Scientist: The nanobody covers a surface of helices, strands and loops on a bacterial DUF1799 domain-containing protein, where nonpolar side chains lie beside exposed backbone.

The target is: MAFELWADHLKALELFLAISTQWRVVAGLGGAVTIGLDYSAAEAGLRLEGKIPAPSVWSDIRMIERGALEVLNEDKA

The starting nanobody is: QVQLVESGGALVQPGGSLRLSCAASGFTHPIPQVRWYRQAPGKEREWVAGMWPAQGVTSYEDSVKGRFTISRDDARNTVYLQMNSLKPEDTAVYYCNVYSLVTYWGQGTQVTVSS

Here is the predicted structure of the unmutated complex.
């Protein structure tokens, strides 16, 4: 149980890092803002590598994304 | 094992130029964003510039626009901050910063602009 749950969380972290180049960034007045991952680009990359996650793993990736987004936009008060 | 090392800070006269380096090592995946901050004595740390390497996007704080340019060298995993037309108010310790699951900071490099 705990070992398998830990392994699932590790998978989400690995996949999140693998798609870390797929951030959508909008440059505008006052600088650039990171608005979220490009899910279509992320899916395409993961599919080509045979790494499409289970729904629960994807849900974890979105949670990590939300936390990351706050840090990536920290300079925009 | 992960390290960020800033270098290039020096004493220069107003109007001079410096290039700061932020060398990243120990990362096993692409870095989504690199930021430069600075902290002058008695002041809060402030954001100066940011770069999103994969997107080729850069952004700058208003007071440095047109004078500072951020760039990178993927072969050396190094980000640069080219600082031109330096002013006394640019005097500060400059830090680079990276987010990759957690936040990493360098130790800082001192820039002093004095007439």
């Amino acid at each position: 149980m705990a070992f398998e749950l830990w392994a699932d969380h590790l998978k989400a972290l690995e996949l999140f890092l693998a798609i870390s180049t797929q951030w959508r960034v909008v440059a505008g007045l006052g600088g650039a803002v990171t608005i979220g991952l490009d899910y279509s680009a992320a899916e395409a990359g993961l599919r080509l590598e045979g790494k499409i996650p289970a729904p629960s793993v994807w849900s974890d990736i979105r949670m990590i994304e939300r936390g990351a987004l706050e840090v990536l936009n920290e300079d925009k008060a | 094992q992960v390290q960020l090392v800033e270098s290039g800070g020096a004493l220069v006269q107003p109007g001079g130029s410096l290039r700061l380096s932020c060398a990243a090592s120990g990362f096993t995946h692409p870095i989504p964003q690199v930021r430069w901050y600075r902290q002058a004595p008695g002041k809060e740390r402030e954001w100066v510039a940011g770069m999103w390497p994969a997107q080729g996007v850069t952004s700058y704080e208003d007071s440095v626009k047109g004078r500072f340019t951020i760039s990178r060298d993927d072969a050396r995993n190094t980000v640069y901050l080219q600082m031109n037309s330096l002013k006394p108010e640019d005097t500060a310790v400059y830090y680079c910063n990276v987010y990759s699951l957690v936040t990493y900071w360098g130790q800082g490099t001192q820039v002093t602009v004095s007439s």

Colleague: All the structures are models, and the binding outcomes are predicted from them, not measured. Numbering runs sequentially along each chain, not by an antibody scheme. Every substitution is in the binder, and each candidate is compared with the reference, the best design so far.

Scientist: Ser100 in CDR3 grazes target Leu17. Is binding lost with Ser100Thr?

Colleague: No, it's predicted to be preserved. Threonine only brushes target Phe16 and Leu17, so its extra methyl probably buries little. The reference keeps serine.

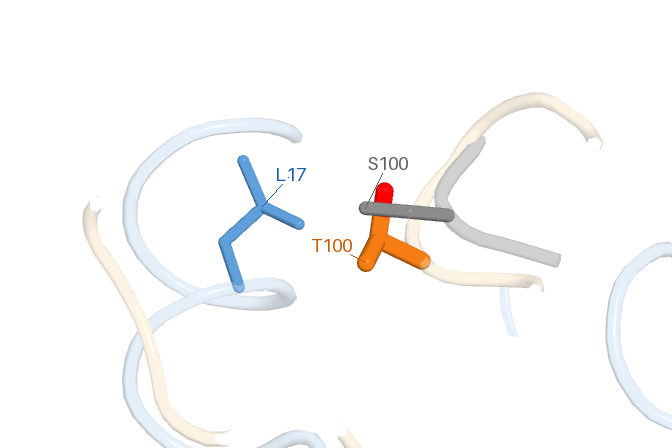
Ser100Thr beside target Leu17, with the old side chain gray, the new one orange and target residues blue. Throughout, dashed lines are the polar contacts of just the one model drawn; the text goes by what most predictions agree on, which may be fewer bonds.

Scientist: His29 in CDR1 rests on target Leu17. How's binding affected by His29Tyr?

Colleague: Very negatively, in the prediction. No reliable complex emerges, so contacts can't explain why. Histidine stays.

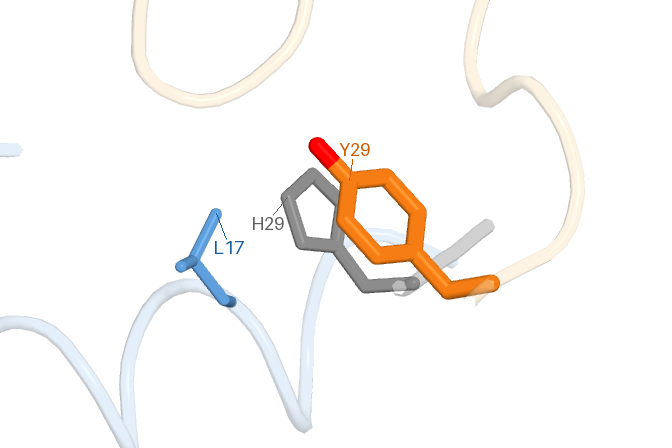
His29Tyr, overlaid on the reference pose, beside target Leu17.

Scientist: Gln55 in CDR2 hydrogen-bonds to the backbone of target Thr21 and Trp23 and lies against Val25. Is Gln55Asn a better binder, worse, or equivalent?

Colleague: A far worse predicted binder, with no dependable placement. Asparagine is one carbon shorter, so its amide may not reach that backbone.

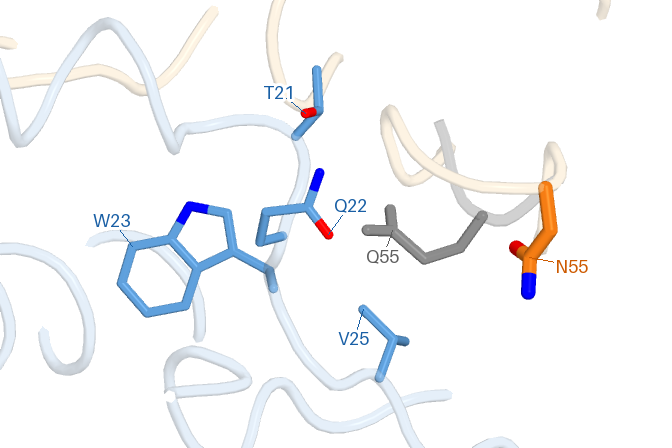
Gln55Asn, overlaid on the reference pose, with target Thr21, Trp23 and Val25.

Scientist: In CDR3, Tyr99 covers target Ala68, Val71 and Leu72, while Thr103 skims Val71. Give a verdict on Tyr99Leu with Thr103Met: tighter, looser, or the same?

Colleague: Much looser, as modeled, and the pose is uncertain. Leucine may cover that helical patch less well than a broad ring, but either substitution could be responsible.

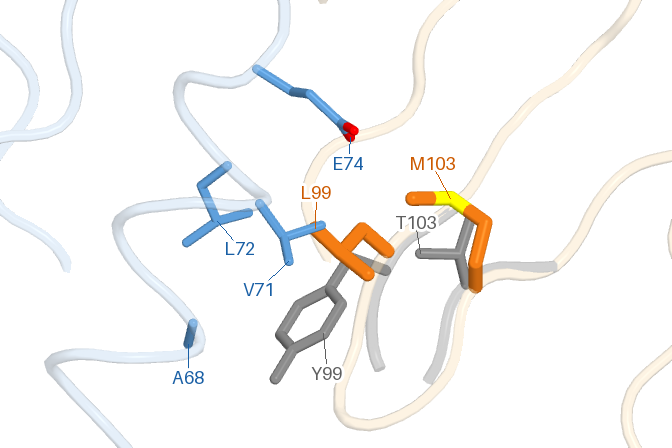
Tyr99Leu and Thr103Met, overlaid on the reference pose, with target Ala68, Val71, Leu72 and Glu74.

Scientist: Gln55 bonds to the target's backbone, and Ser100 just reaches its Leu17. Is binding lost with Gln55Tyr plus Ser100Gln?

Colleague: Yes, predicted binding declines sharply, leaving no clear pose. Tyrosine probably can't reproduce the amide's hydrogen bonds, though its effect isn't separated from that of Ser100Gln.

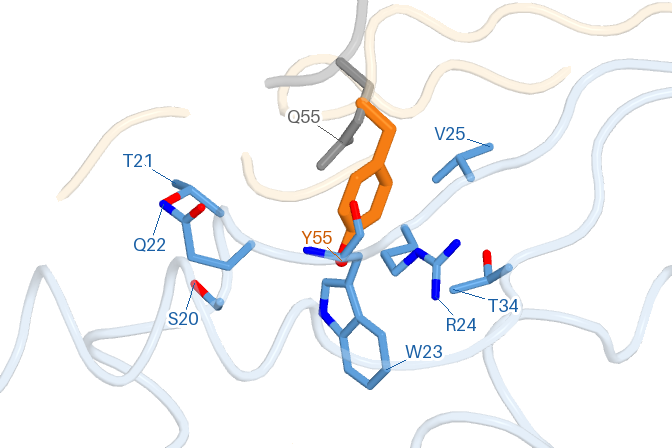
Gln55Tyr, overlaid on the reference pose, with target Ser20 through Val25 and Thr34.

Scientist: Val57 in CDR2 sits against target Val25. How's binding affected by Val57Thr?

Colleague: Negatively, by a wide computed margin, and the binder can't be placed reliably. Threonine has nearly valine's shape, which suggests that a hydroxyl is unwelcome at this nonpolar contact.

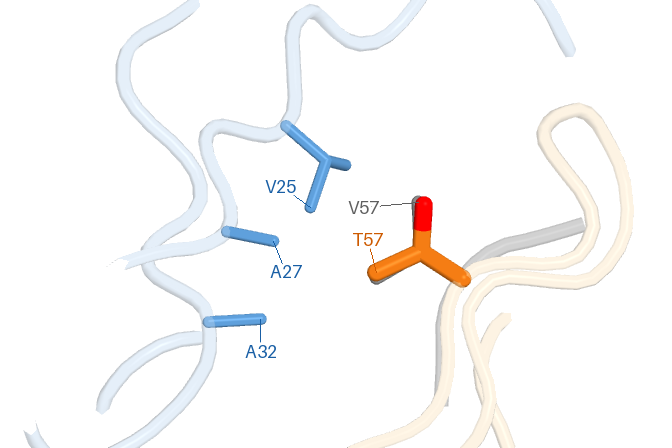
Val57Thr, overlaid on the reference pose, with target Val25, Ala27 and Ala32.

Scientist: Thr103 makes only glancing contact with target Val71. Evaluate Thr103Arg: better, worse, or equivalent?

Colleague: A better predicted binder, and the new reference. Arginine lies along target Val71, hydrogen-bonds to its backbone and forms a salt bridge with Glu74. Binder Arg35 shifts its backbone bonding from target Val71 to Leu72 and Glu74, and binder framework Tyr37 gains a hydrogen bond to target Asp75. A long cation likely suits this helix end, with its free carbonyls and neighboring acids.

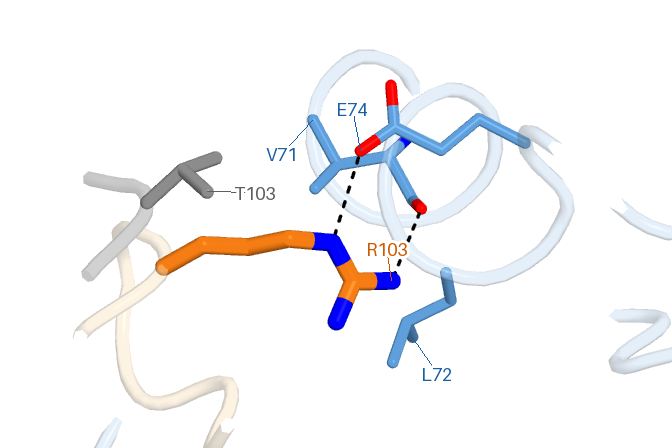
Thr103Arg with target Val71, Leu72 and Glu74.

Scientist: Gln33 in CDR1 touches target Leu72 and hydrogen-bonds to its backbone. Is Gln33Arg tighter, looser, or the same?

Colleague: Much looser, by prediction. Arginine keeps those contacts and adds a salt bridge to target Asp75. However, binder Arg103 loses its bond to the backbone of target Val71, and binder Arg35 switches from the backbone of target Glu74 to that of Val71. Another arginine may disturb the network by more than its salt bridge repays.

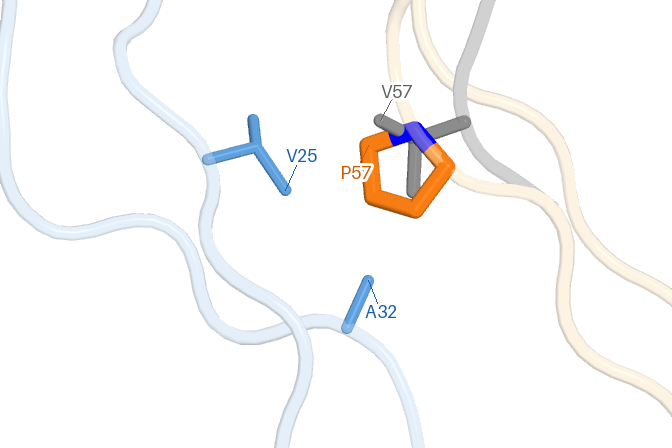
Val57Pro with target Val25 and Ala32.

Scientist: Arg103 engages target Val71 and Glu74.

Colleague: One point of order comes first: Val57Pro precedes Gln33Arg, and is made on the same reference. It replaces the binder valine that rests on target Val25, and predicted binding is much looser, with no trustworthy pose. Proline is nonpolar, but it constrains the backbone and may distort CDR2. Neither Val57Pro nor Gln33Arg is carried forward.

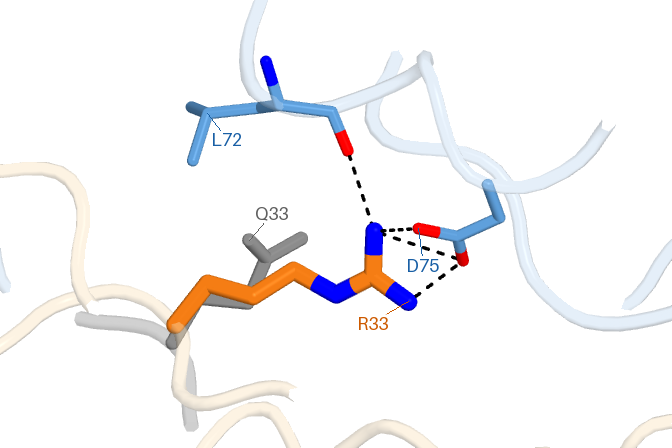
Gln33Arg with target Leu72 and Asp75.

Scientist: Then, given those contacts with target Val71 and Glu74, how's binding affected by Arg103Val?

Colleague: Very negatively, in the model, which finds no convincing arrangement. Valine can supply neither the salt bridge nor the side-chain hydrogen bond, which probably explains the drop. Arginine stays.

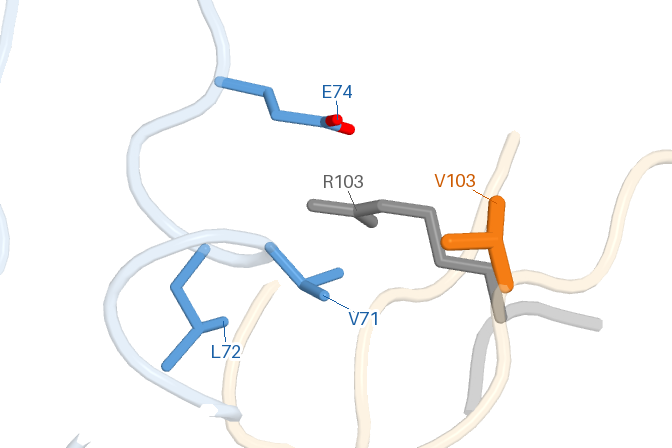
Arg103Val with target Val71, Leu72 and Glu74.

Scientist: Val57 still leans on target Val25. Is Val57Asn better, worse, or equivalent?

Colleague: Far worse, as predicted, with the pose unresolved. Taken with threonine and proline, this suggests that the position needs a nonpolar side chain on an ordinary backbone.

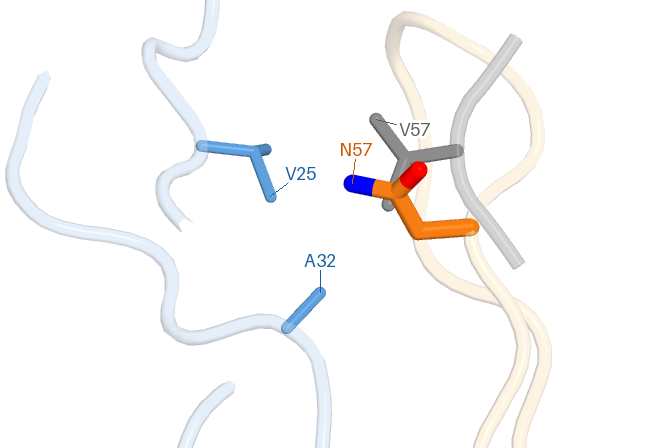
Val57Asn with target Val25 and Ala32.

Scientist: His29 contacts target Leu17 in this reference too. What's the verdict on His29Tyr here: tighter, looser, or the same?

Colleague: Tighter, by prediction, and it becomes the reference. Tyrosine spans target Leu17 and Ala18, plausibly covering more of the helix. This candidate differs from the earlier His29Tyr only by Arg103, so that anchor may steady the complex enough for the larger ring to help.

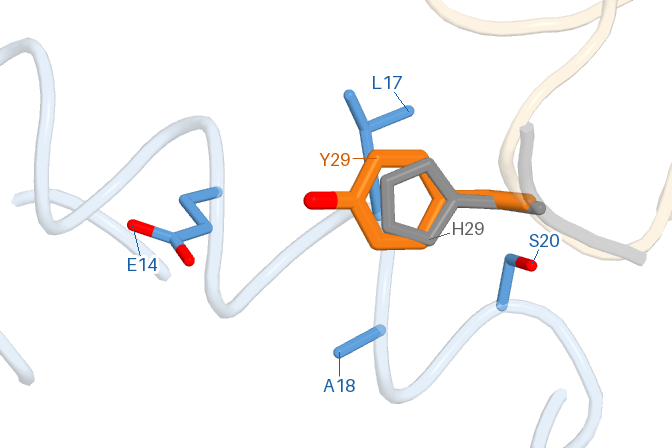
His29Tyr with target Glu14, Leu17, Ala18 and Ser20.

Scientist: In CDR2, Ala54 meets target Thr21, and Ser59 lightly touches target Gly31 and Ala32. Is binding lost with Ala54Phe plus Ser59Asp?

Colleague: No, predicted binding is gained, and both enter the reference. Phenylalanine stays on target Thr21. Aspartate settles against target Gly31 and Ala32, hydrogen-bonds to the latter's backbone and forms a salt bridge with Lys76. Binder Tyr29 loses contact with target Ala18. The new polar contacts are a plausible cause, but neither substitution is tested alone.

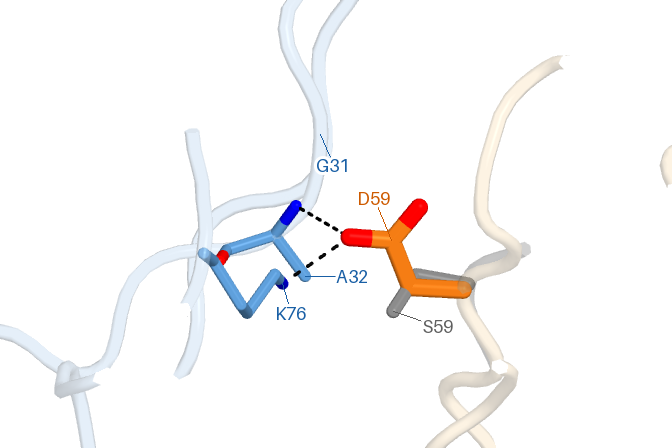
Ser59Asp with target Gly31, Ala32 and Lys76.

Scientist: Tyr29 now rests on target Leu17. How's binding affected by Tyr29Leu?

Colleague: Negatively, with a large predicted loss. Leucine still touches target Leu17, but binder Pro32 comes away from target Ser20. A ring may help hold CDR1 in position, so tyrosine stays.

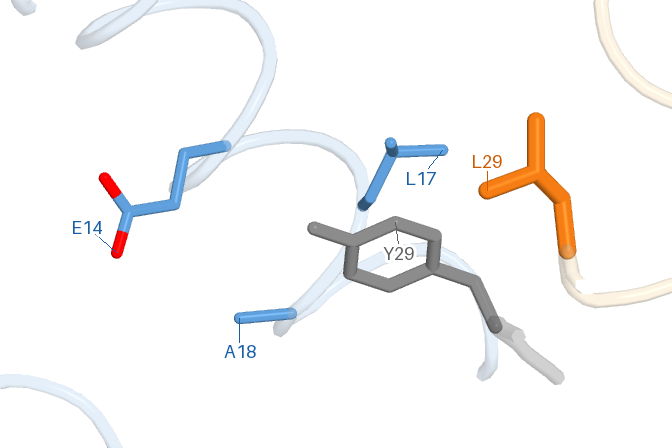
Tyr29Leu with target Glu14, Leu17 and Ala18.

Scientist: Arg35 in CDR1 bonds to the backbone of target Leu72 and Glu74 and lies against Lys76. Leu101 in CDR3 nestles against target Leu13 and Phe16. Evaluate Arg35Lys with Leu101Ala: better, worse, or equivalent?

Colleague: A worse predicted binder. Lysine forms salt bridges with target Glu74 and Asp75 in place of the backbone bonds, and alanine touches target Leu13 and Leu17. In the binder, Arg103 loses its bond to target Val71, Trp47 moves from target Lys76 to Asp75, and Tyr29 regains target Ala18. The cost could lie in the lost backbone bonds, the smaller nonpolar side chain, or both.

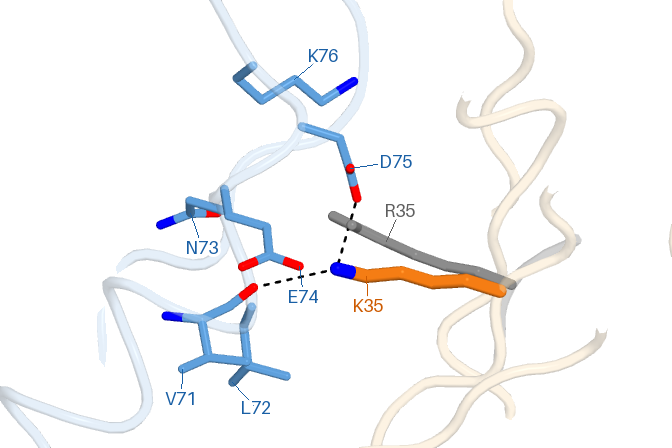
Arg35Lys with target Val71 through Lys76.

Scientist: Gln55 still holds the backbone of target Thr21 and Trp23, beside Val25. On this reference, is Gln55Asn tighter, looser, or the same?

Colleague: Much looser in the prediction, again without a credible pose. The gains elsewhere apparently can't compensate for the shorter reach.

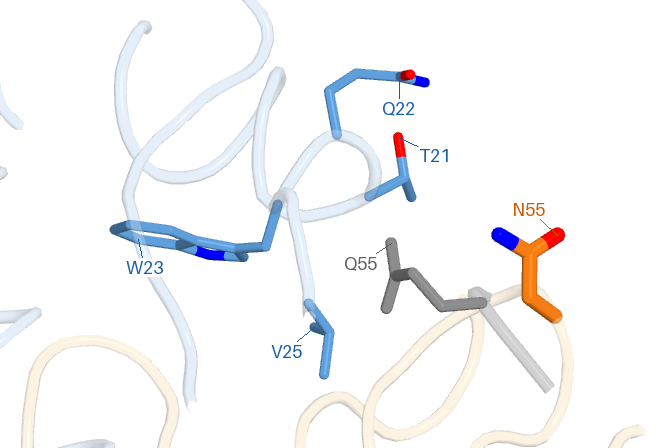
Gln55Asn, overlaid on the reference pose, with target Thr21, Gln22, Trp23 and Val25.

Scientist: Which design is best overall?

Colleague: The one carrying His29Tyr, Ala54Phe, Ser59Asp and Thr103Arg. It is predicted to bind far better than the start, with a confidently modeled interface.

Its sequence is: QVQLVESGGALVQPGGSLRLSCAASGFTYPIPQVRWYRQAPGKEREWVAGMWPFQGVTDYEDSVKGRFTISRDDARNTVYLQMNSLKPEDTAVYYCNVYSLVRYWGQGTQVTVSS

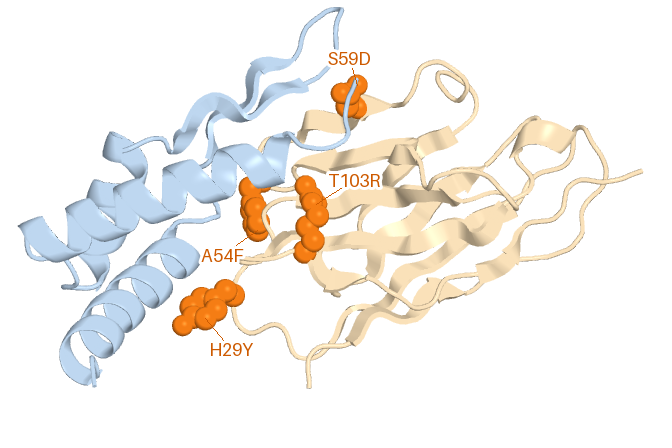
The final complex, with the target pale blue, the binder pale orange and side chains that differ from the start as orange spheres.

Scientist: What does this target want from a binder?

Colleague: The predictions favor polar side chains that reach its backbone: binder Gln33, Arg35, Gln55, Asp59 and Arg103, the last two also pairing with target Lys76 and Glu74, respectively. They favor nonpolar cover as well, with binder Trp52 and Val57 over target Val25, and binder Tyr99 and Leu101 on the helices. Binder Phe54 is accommodated at target Thr21, and binder Tyr29 helps once Arg103 is present.

In the binder, they argue against shortening Gln55, putting a polar residue or proline at 57, or using leucine at 29, arginine at 33 or valine at 103. Added salt bridges aren't favored when backbone hydrogen bonds are lost in exchange.